Client: Which surface does this minibinder cover? The target is a GmrSD restriction endonucleases N-terminal domain-containing protein from Nekkelsvirus.

Target: MKTITELRTKLNFHPQEINSQIKYFSEKCIIDYDVYLKTKGINLQRDFVWNIHQKRELIWSMLMNRKIPRMAMMNVILKGDSVDGVYQVIDGKQRLSTMIDFYRRAFTLLIDGKEYYFNDLPIDYQRVISGYQFSYYLANEEYNKPFSDEDKINWFMYINFAGTEQDKKHFDKLKK

Starting binder: MDYNEEIRKNLKILKRLVKKNRATGVDPDDLKEIMETLKKTKKLVKEAGGKVEDRIIEILPIVVKNIERL

Predicted starting complex, target first:
């Protein structure tokens, strides 16, 4: 029987909570939604994509000023970069991609049987979306301490638990 | 030639141009520079062969995907 210390996943970094707005994040960040784990040969997060109804429900949550659950990202860098790297999404890729995709007019909201892109909405709706404050945990990489695939797996597993059979199958692949 | 240094330089240029064109809309001259820089970068990766550092191999495809979404 393992001790509690032996059972617990340990993170070798200390993520900080950041608040951001959709407009700034969409324009200023290079984003990797499909983090690939070379040592495992699979993506960190499953390839499941929300349907249009699920995406629209998120946009309504933004309009209703409901708090969207925090996401998790790593800022990974090249040699010689400052802190301005590439944002790898460890958790919350559907939430983040949905917010950004709507802002970029990739899909519509349905209101009274009519479809509206972001820029078709009344200006007060547009202001709520573009100025929506969302939060995420950010781990910044230091060049001499690059994040490993295991660092990414450990953080993903720390945040998530298997709620479905598909999650369980994916978690088992990550552990191998 | 230090292939890794040249590839990193080009990736920084590509990231800057992608961010600019997201903020201001796509400028055809910038798009041309993006495509030329990307072509040069892929050639450098091919010429460097197995000497390309792992972080570049990880980041280059991410930058390409962000270019494709412009």
């Amino acid at each position: 029987m393992k001790t509690i210390t032996e059972l617990r996943t340990k993170l070798n970094f200390h993520p900080q909570e950041i608040n951001s707005q959709i407009k700034y994040f969409s324009e200023k960040c290079i984003i990797d939604y499909d983090v690939y784990l070379k040592t495992k040969g699979i993506n960190l997060q499953r390839d499941f994509v929300w349907n249009i109804h699920q995406k629209r429900e998120l946009i309504w949550s933004m309009l209703m000023n409901r708090k969207i659950p925090r996401m998790a990202m790593m800022n990974v860098i090249l040699k010689g970069d400052s802190v301005d790297g590439v944002y790898q999404v460890i958790d919350g890729k559907q939430r983040l991609s949905t917010m950004i995709d709507f802002y970029r007019r990739a899909f519509t909201l349905l209101i009274d049987g009519k479809e509206y892109y972001f820029n078709d909405l009344p200006i007060d709706y547009q202001r709520v979306i573009s100025g929506y404050q969302f939060s995420y945990y950010l781990a910044n990489e230091e060049y001499n301490k690059p994040f490993s695939d295991e660092d990414k797996i450990n953080w993903f597993m720390y945040i998530n638990f298997a709620g479905t059979e598909q999650d369980k199958k994916h978690f088992d692949k990550l552990k191998k | 030639m230090d292939y890794n240094e040249e590839i990193r330089k080009n990736l920084k240029i590509l990231k800057r141009l992608v961010k600019k064109n997201r903020a201001t809309g796509v400028d055809p001259d910038d798009l041309k520079e993006i495509m030329e820089t990307l072509k040069k970068t892929k050639k450098l990766v091919k010429e460097a062969g197995g000497k390309v550092e792992d972080r570049i191999i990880e980041i280059l495809p991410i930058v390409v995907k962000n270019i494709e979404r412009l």

Consultant: Binder helices 1 and 3 cover the target's hydrophobic Ile30, Leu78 and Val86, along with exposed backbone and charged residues including Asp81, Asp84, Glu141 and Lys152. All structures and binding outcomes here are computed, not measured. Each round mutates the baseline, the best design so far.

Client: What does p.Lys19Ile + p.Ala23Gly + p.Lys65Glu do?

Consultant: Predicted affinity decreases sharply. Binder position 19 keeps its packing but loses a salt bridge to target Asp84, and position 23 leaves target Glu27. The new glutamate sits near target Asp32 and Asp34, probably adding repulsion.

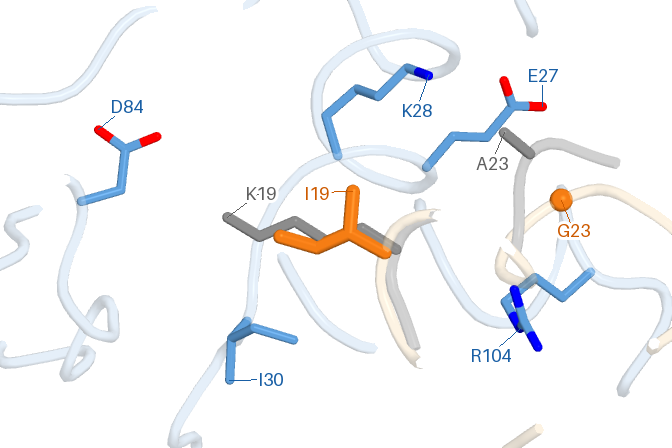
p.Lys19Ile + p.Ala23Gly near target Glu27 and Asp84, with old side chains gray, new ones orange and target residues blue. Only one of the repeated predictions is pictured each time, with dashes for its possible hydrogen bonds; the text follows the consensus of the predictions, so the two can differ.

Client: And p.Lys15Pro + p.Glu53Gln + p.Ile59Leu?

Consultant: Predicted affinity decreases. Binder Pro15 lacks lysine's bonds to target Asp81 and Asp84, and may distort helix 1. On helix 3, position 59 keeps target Leu78 but loses Val86.

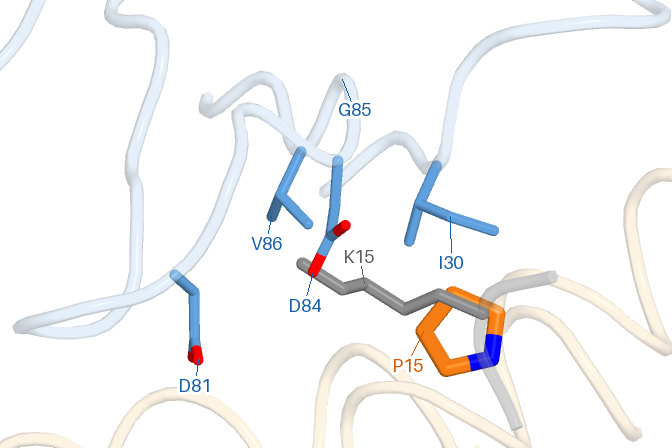
p.Lys15Pro beside target Ile30, Asp81 and Asp84.

Client: What about p.Lys12Arg + p.Arg55Lys?

Consultant: Predicted affinity increases, making this the baseline. Binder Arg12 retains the salt bridge to target Asp81 and adds a hydrogen bond to Lys79's backbone. Binder Lys55 still pairs with target Glu141, gains Val76 and avoids arginine's closeness to the positive Lys152. Either mutation could be responsible.

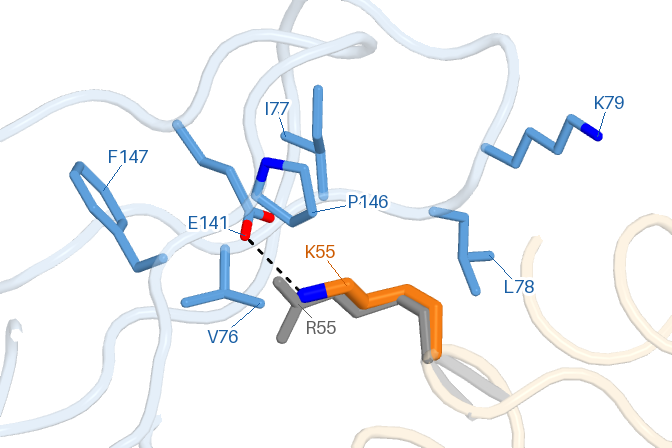
p.Arg55Lys among target Val76, Ile77, Leu78 and Glu141.

Client: How does p.Lys15Tyr + p.Val18Ala + p.Ala23Tyr fare?

Consultant: There is a large decrease in predicted affinity. Both tyrosines add contacts, but the small binder Ala18 hardly reaches target Ile30, and binder Lys55 loses target Ile77. Lost hydrophobic packing may outweigh the gains.

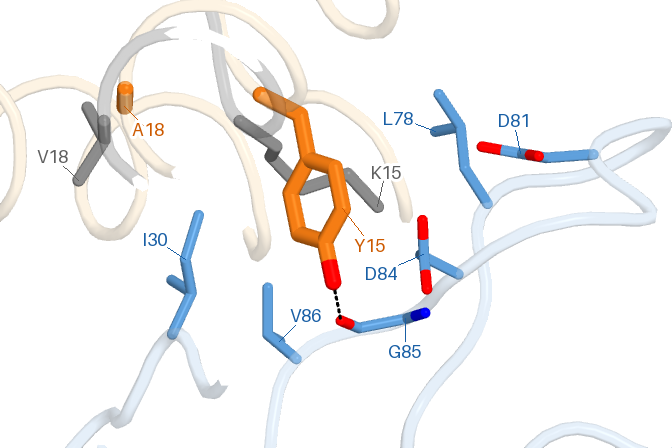
p.Lys15Tyr + p.Val18Ala near target Ile30, Asp84 and Gly85.

Client: Next, p.Glu53Ile + p.Lys55Glu + p.Glu58Asp?

Consultant: Predicted affinity decreases steeply. Reversing binder position 55's charge removes its salt bridge to target Glu141. The shorter binder Asp58 pairs with target Lys38 instead of reaching Gln88 and Lys152, apparently a poor exchange.

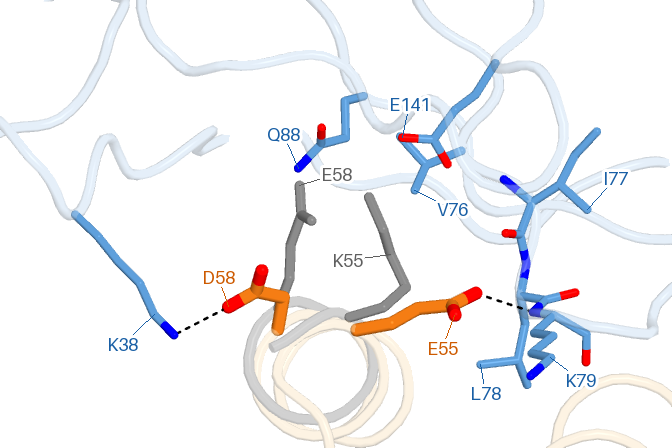
p.Lys55Glu + p.Glu58Asp with target Lys38, Gln88 and Glu141.

Client: And p.Ile56Leu + p.Lys65Tyr?

Consultant: This round greatly decreases predicted affinity. Binder position 56 stays peripheral and Tyr65 meets target Tyr33, while binder Lys55 and Ile59 both lose target Ile77. That may matter, though the contacts don't clearly explain so large a drop.

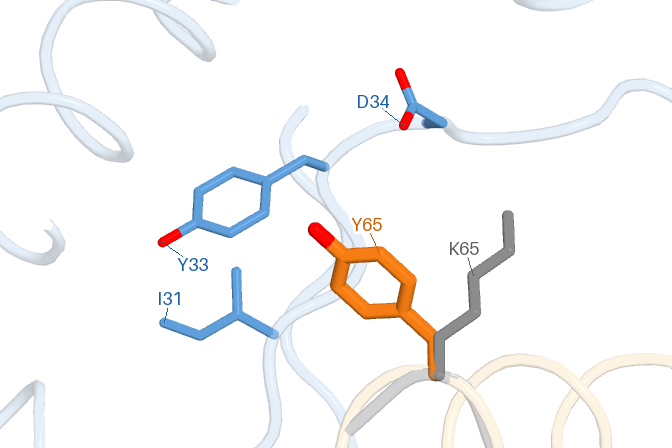
p.Lys65Tyr beside target Tyr33 and Asp34.

Client: What happens with p.Ala23Lys + p.Ile62Arg?

Consultant: Predicted affinity decreases sharply, and the binder cannot be placed reliably. Binder Ala23 and Ile62 normally rest against target Glu27 and Asp32/Val86 respectively. Long, charged replacements may fit poorly, but their contacts are unknown.

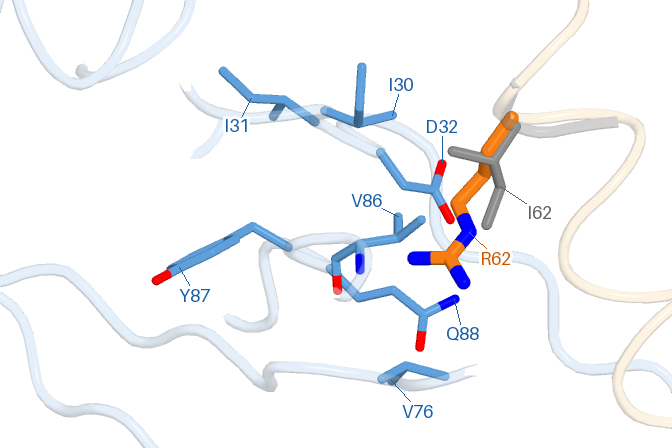
p.Ile62Arg overlaid on the baseline pose, near target Asp32 and Val86.

Client: How about p.Arg22Lys + p.Ala23Thr + p.Glu53Ala?

Consultant: A large decrease in affinity is predicted. Binder Lys22 keeps the hydrogen bond to target Cys29 and remains near the like-charged Arg104, while binder Arg8 loses target Leu78. These modest changes leave the drop largely unexplained.

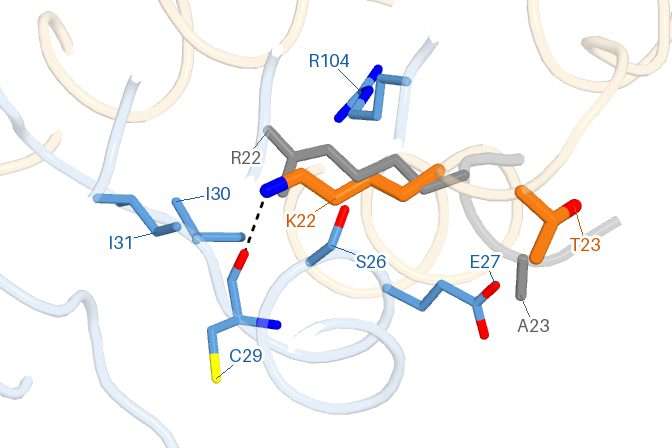
p.Arg22Lys + p.Ala23Thr near target Glu27, Cys29 and Arg104.

Client: And p.Leu11Ile + p.Val18Ile + p.Arg22Gln?

Consultant: Predicted affinity increases, and all three join the baseline. The isoleucines maintain packing on target Leu78 and Ile30. Neutral binder Gln22 removes a positive charge beside target Arg104 and hydrogen-bonds to the backbone of Ser26, Glu27 and Cys29. Binder Arg69 also gains a bond to target Ile31's backbone. Glutamine's amide, both donor and acceptor, plausibly helps, though its effect isn't isolated.

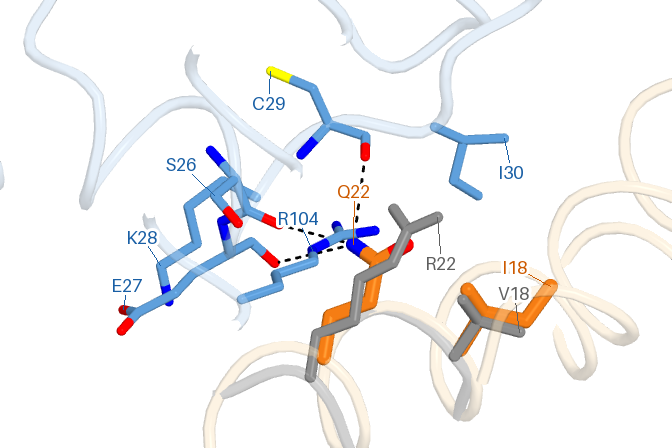
p.Val18Ile + p.Arg22Gln with target Ser26, Glu27, Cys29 and Ile30.

Client: What does p.Gln22Gly + p.Asp54Thr + p.Ile56Tyr do?

Consultant: It decreases predicted affinity substantially. Glycine forfeits glutamine's hydrogen bonds and may loosen helix 1, while neither helix 3 replacement holds the target. The binder shifts, and its Arg8 leaves target Leu78 and Lys79.

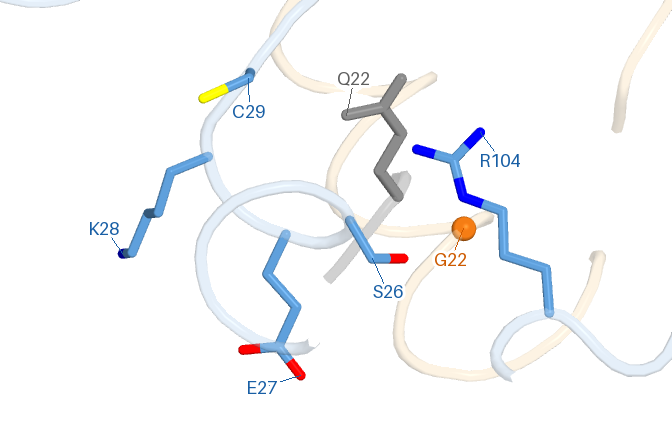
p.Gln22Gly near target Ser26, Glu27 and Cys29.

Client: Next, p.Lys15Phe + p.Ile57Leu?

Consultant: Predicted affinity is essentially unchanged, so the baseline stays. Binder Phe15 trades lysine's polar bonds for packing that includes target Ile30, Leu78 and Val86, perhaps an even exchange. Binder position 57 still only grazes target Lys38.

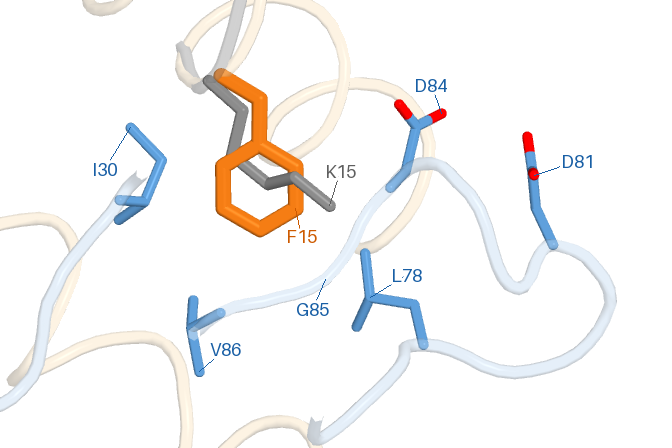
p.Lys15Phe among target Ile30, Leu78 and Val86.

Client: And p.Ile18Arg + p.Glu53Val + p.Lys65Pro?

Consultant: Predicted affinity decreases greatly, with no trustworthy placement. Arginine may suit target Ile30 poorly, valine cannot reproduce the binder loop's side-chain hydrogen bond to target Tyr143, and proline may disrupt helix 3.

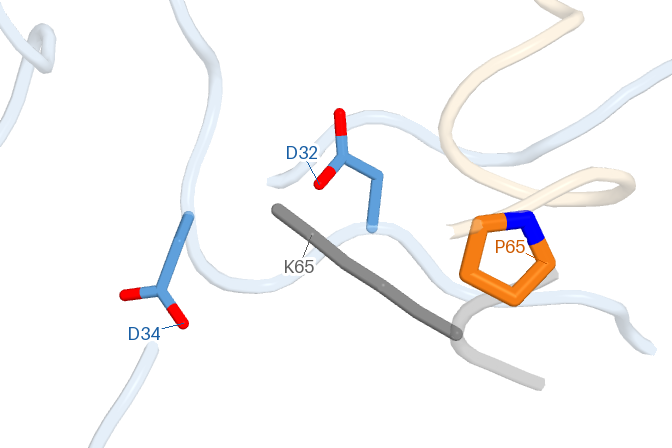
p.Lys65Pro overlaid on the baseline pose, near target Asp32 and Asp34.

Client: What about p.Ile11Leu + p.Lys15Met?

Consultant: Predicted affinity holds about level, and neither is kept. Either side chain at binder position 11 covers target Leu78. Binder Met15 lies against target Ile30, Leu78 and Asp84, again suggesting that packing can replace lysine's polar bonds.

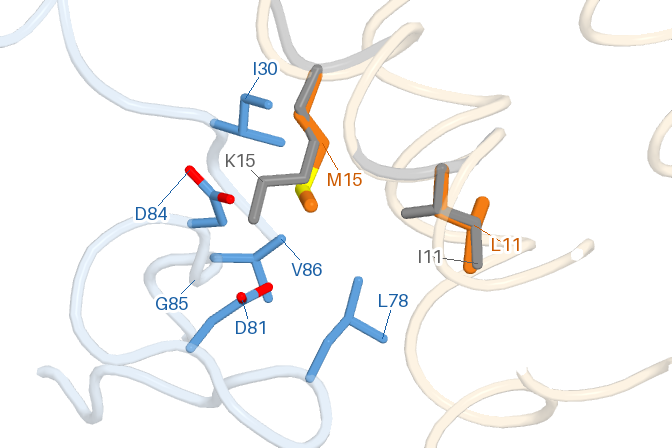
p.Ile11Leu + p.Lys15Met beside target Ile30, Leu78 and Asp84.

Client: How does p.Glu58Arg + p.Arg69Ala fare?

Consultant: The predicted decrease in affinity is large. Binder Arg58 pairs with target Glu141, but faces Lys152 with a like charge in place of a salt bridge. Binder Ala69 gives up target Ile31 and Tyr33. Both could contribute.

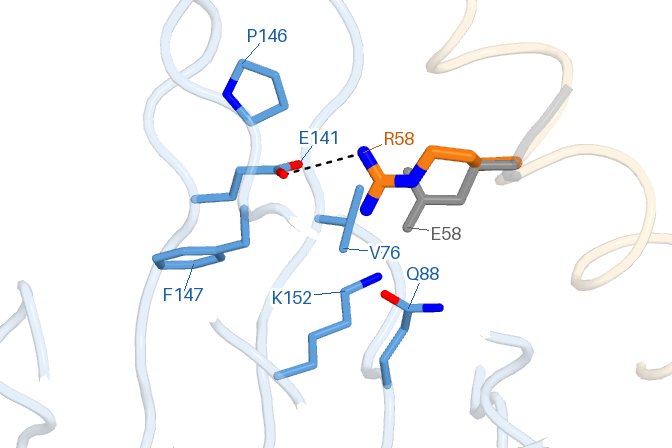
p.Glu58Arg near target Glu141 and Lys152.

Client: And p.Lys42Phe + p.Ile57Leu?

Consultant: Predicted affinity barely moves, and the baseline stands. Binder position 42, on helix 2, is outside the interface, and position 57 loses only a glancing touch on target Lys38.

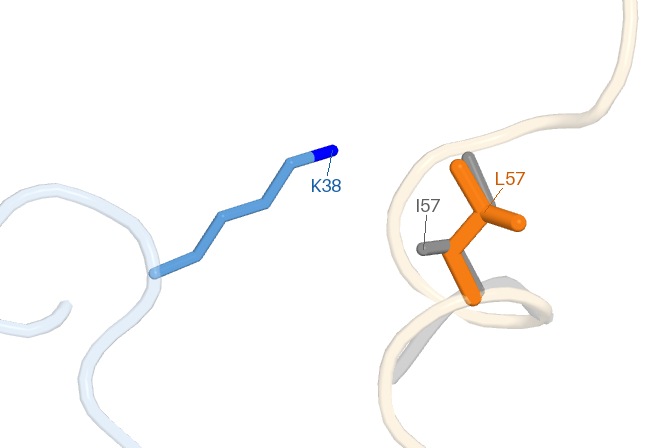
p.Ile57Leu with target Lys38.

Client: What happens with p.Arg8Tyr + p.Lys19Met + p.Ile62Tyr?

Consultant: Predicted affinity decreases steeply. Binder Tyr62 adds target Ile30, but binder positions 8 and 11 leave target Leu78, and salt bridges to target Asp81 and Asp84 disappear from binder positions 12 and 19. The new contacts apparently cannot compensate.

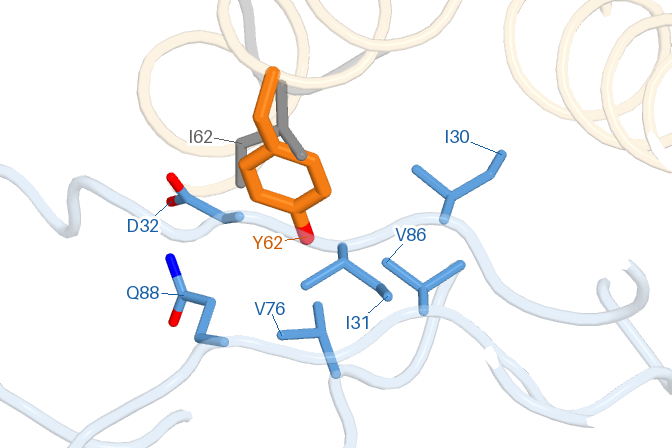
p.Ile62Tyr among target Ile30, Asp32, Val86 and Gln88.

Client: And p.Arg8Lys + p.Lys15Glu?

Consultant: Affinity is predicted to decrease. Binder Lys8 keeps target Leu78 but loses Lys79. Binder Glu15 touches target Ile30 but forfeits the bonds to Asp81 and Asp84, whose acidic loop probably disfavors another negative charge.

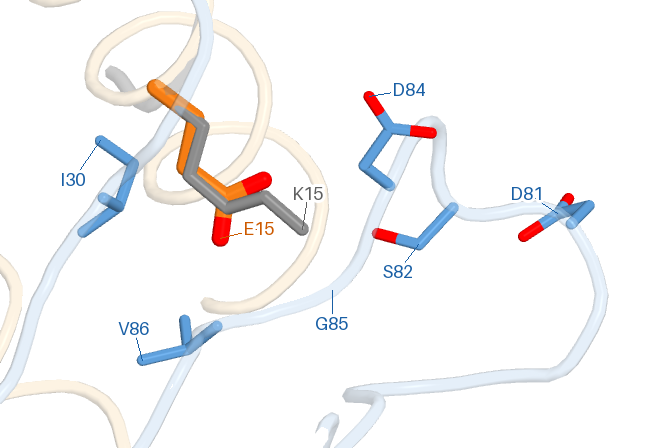
p.Lys15Glu near target Ile30, Asp81 and Asp84.

Client: Which design comes out best overall?

Consultant: The one carrying p.Leu11Ile + p.Lys12Arg + p.Val18Ile + p.Arg22Gln + p.Arg55Lys. Its predicted affinity is far above the starting binder's, and its interface is modelled with confidence.

Final binder: MDYNEEIRKNIRILKRLIKKNQATGVDPDDLKEIMETLKKTKKLVKEAGGKVEDKIIEILPIVVKNIERL

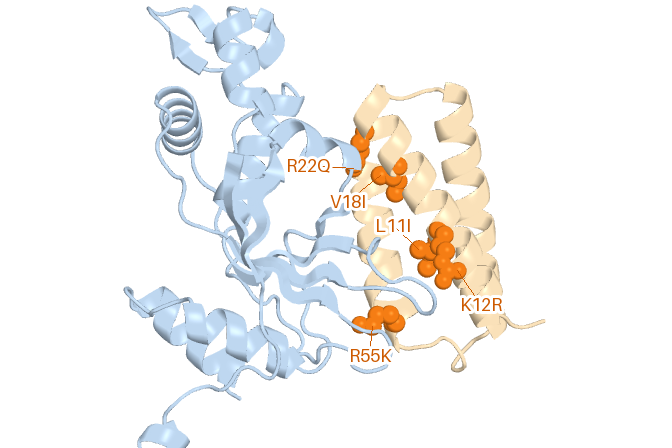
The final complex, with the target pale blue, the binder pale orange and side chains differing from the start as orange spheres.

Client: So what does this target want from a binder?

Consultant: Because the mutations come in groups, individual preferences are inferred. The predictions favor aliphatic side chains at binder positions 11, 18, 59 and 62, all isoleucine here, covering target Ile30, Val76 to Leu78, and Val86.

Around that core they favor complementary charges: binder Arg12, Lys15 and Lys19 toward target Asp81 and Asp84, binder Lys55 toward target Glu141, and binder Glu58 toward target Lys152. Position 15 also appears to accept phenylalanine or methionine. Exposed target backbone suits hydrogen-bonding side chains, supplied by binder Gln22, Asn66 and Arg69.

The predictions disfavor reversing those charges, putting arginine into the hydrophobic patch, shrinking position 18, and introducing proline or glycine into the contacting helices. Extra contacts from a bulky side chain are no assurance of higher predicted affinity when existing ones are lost.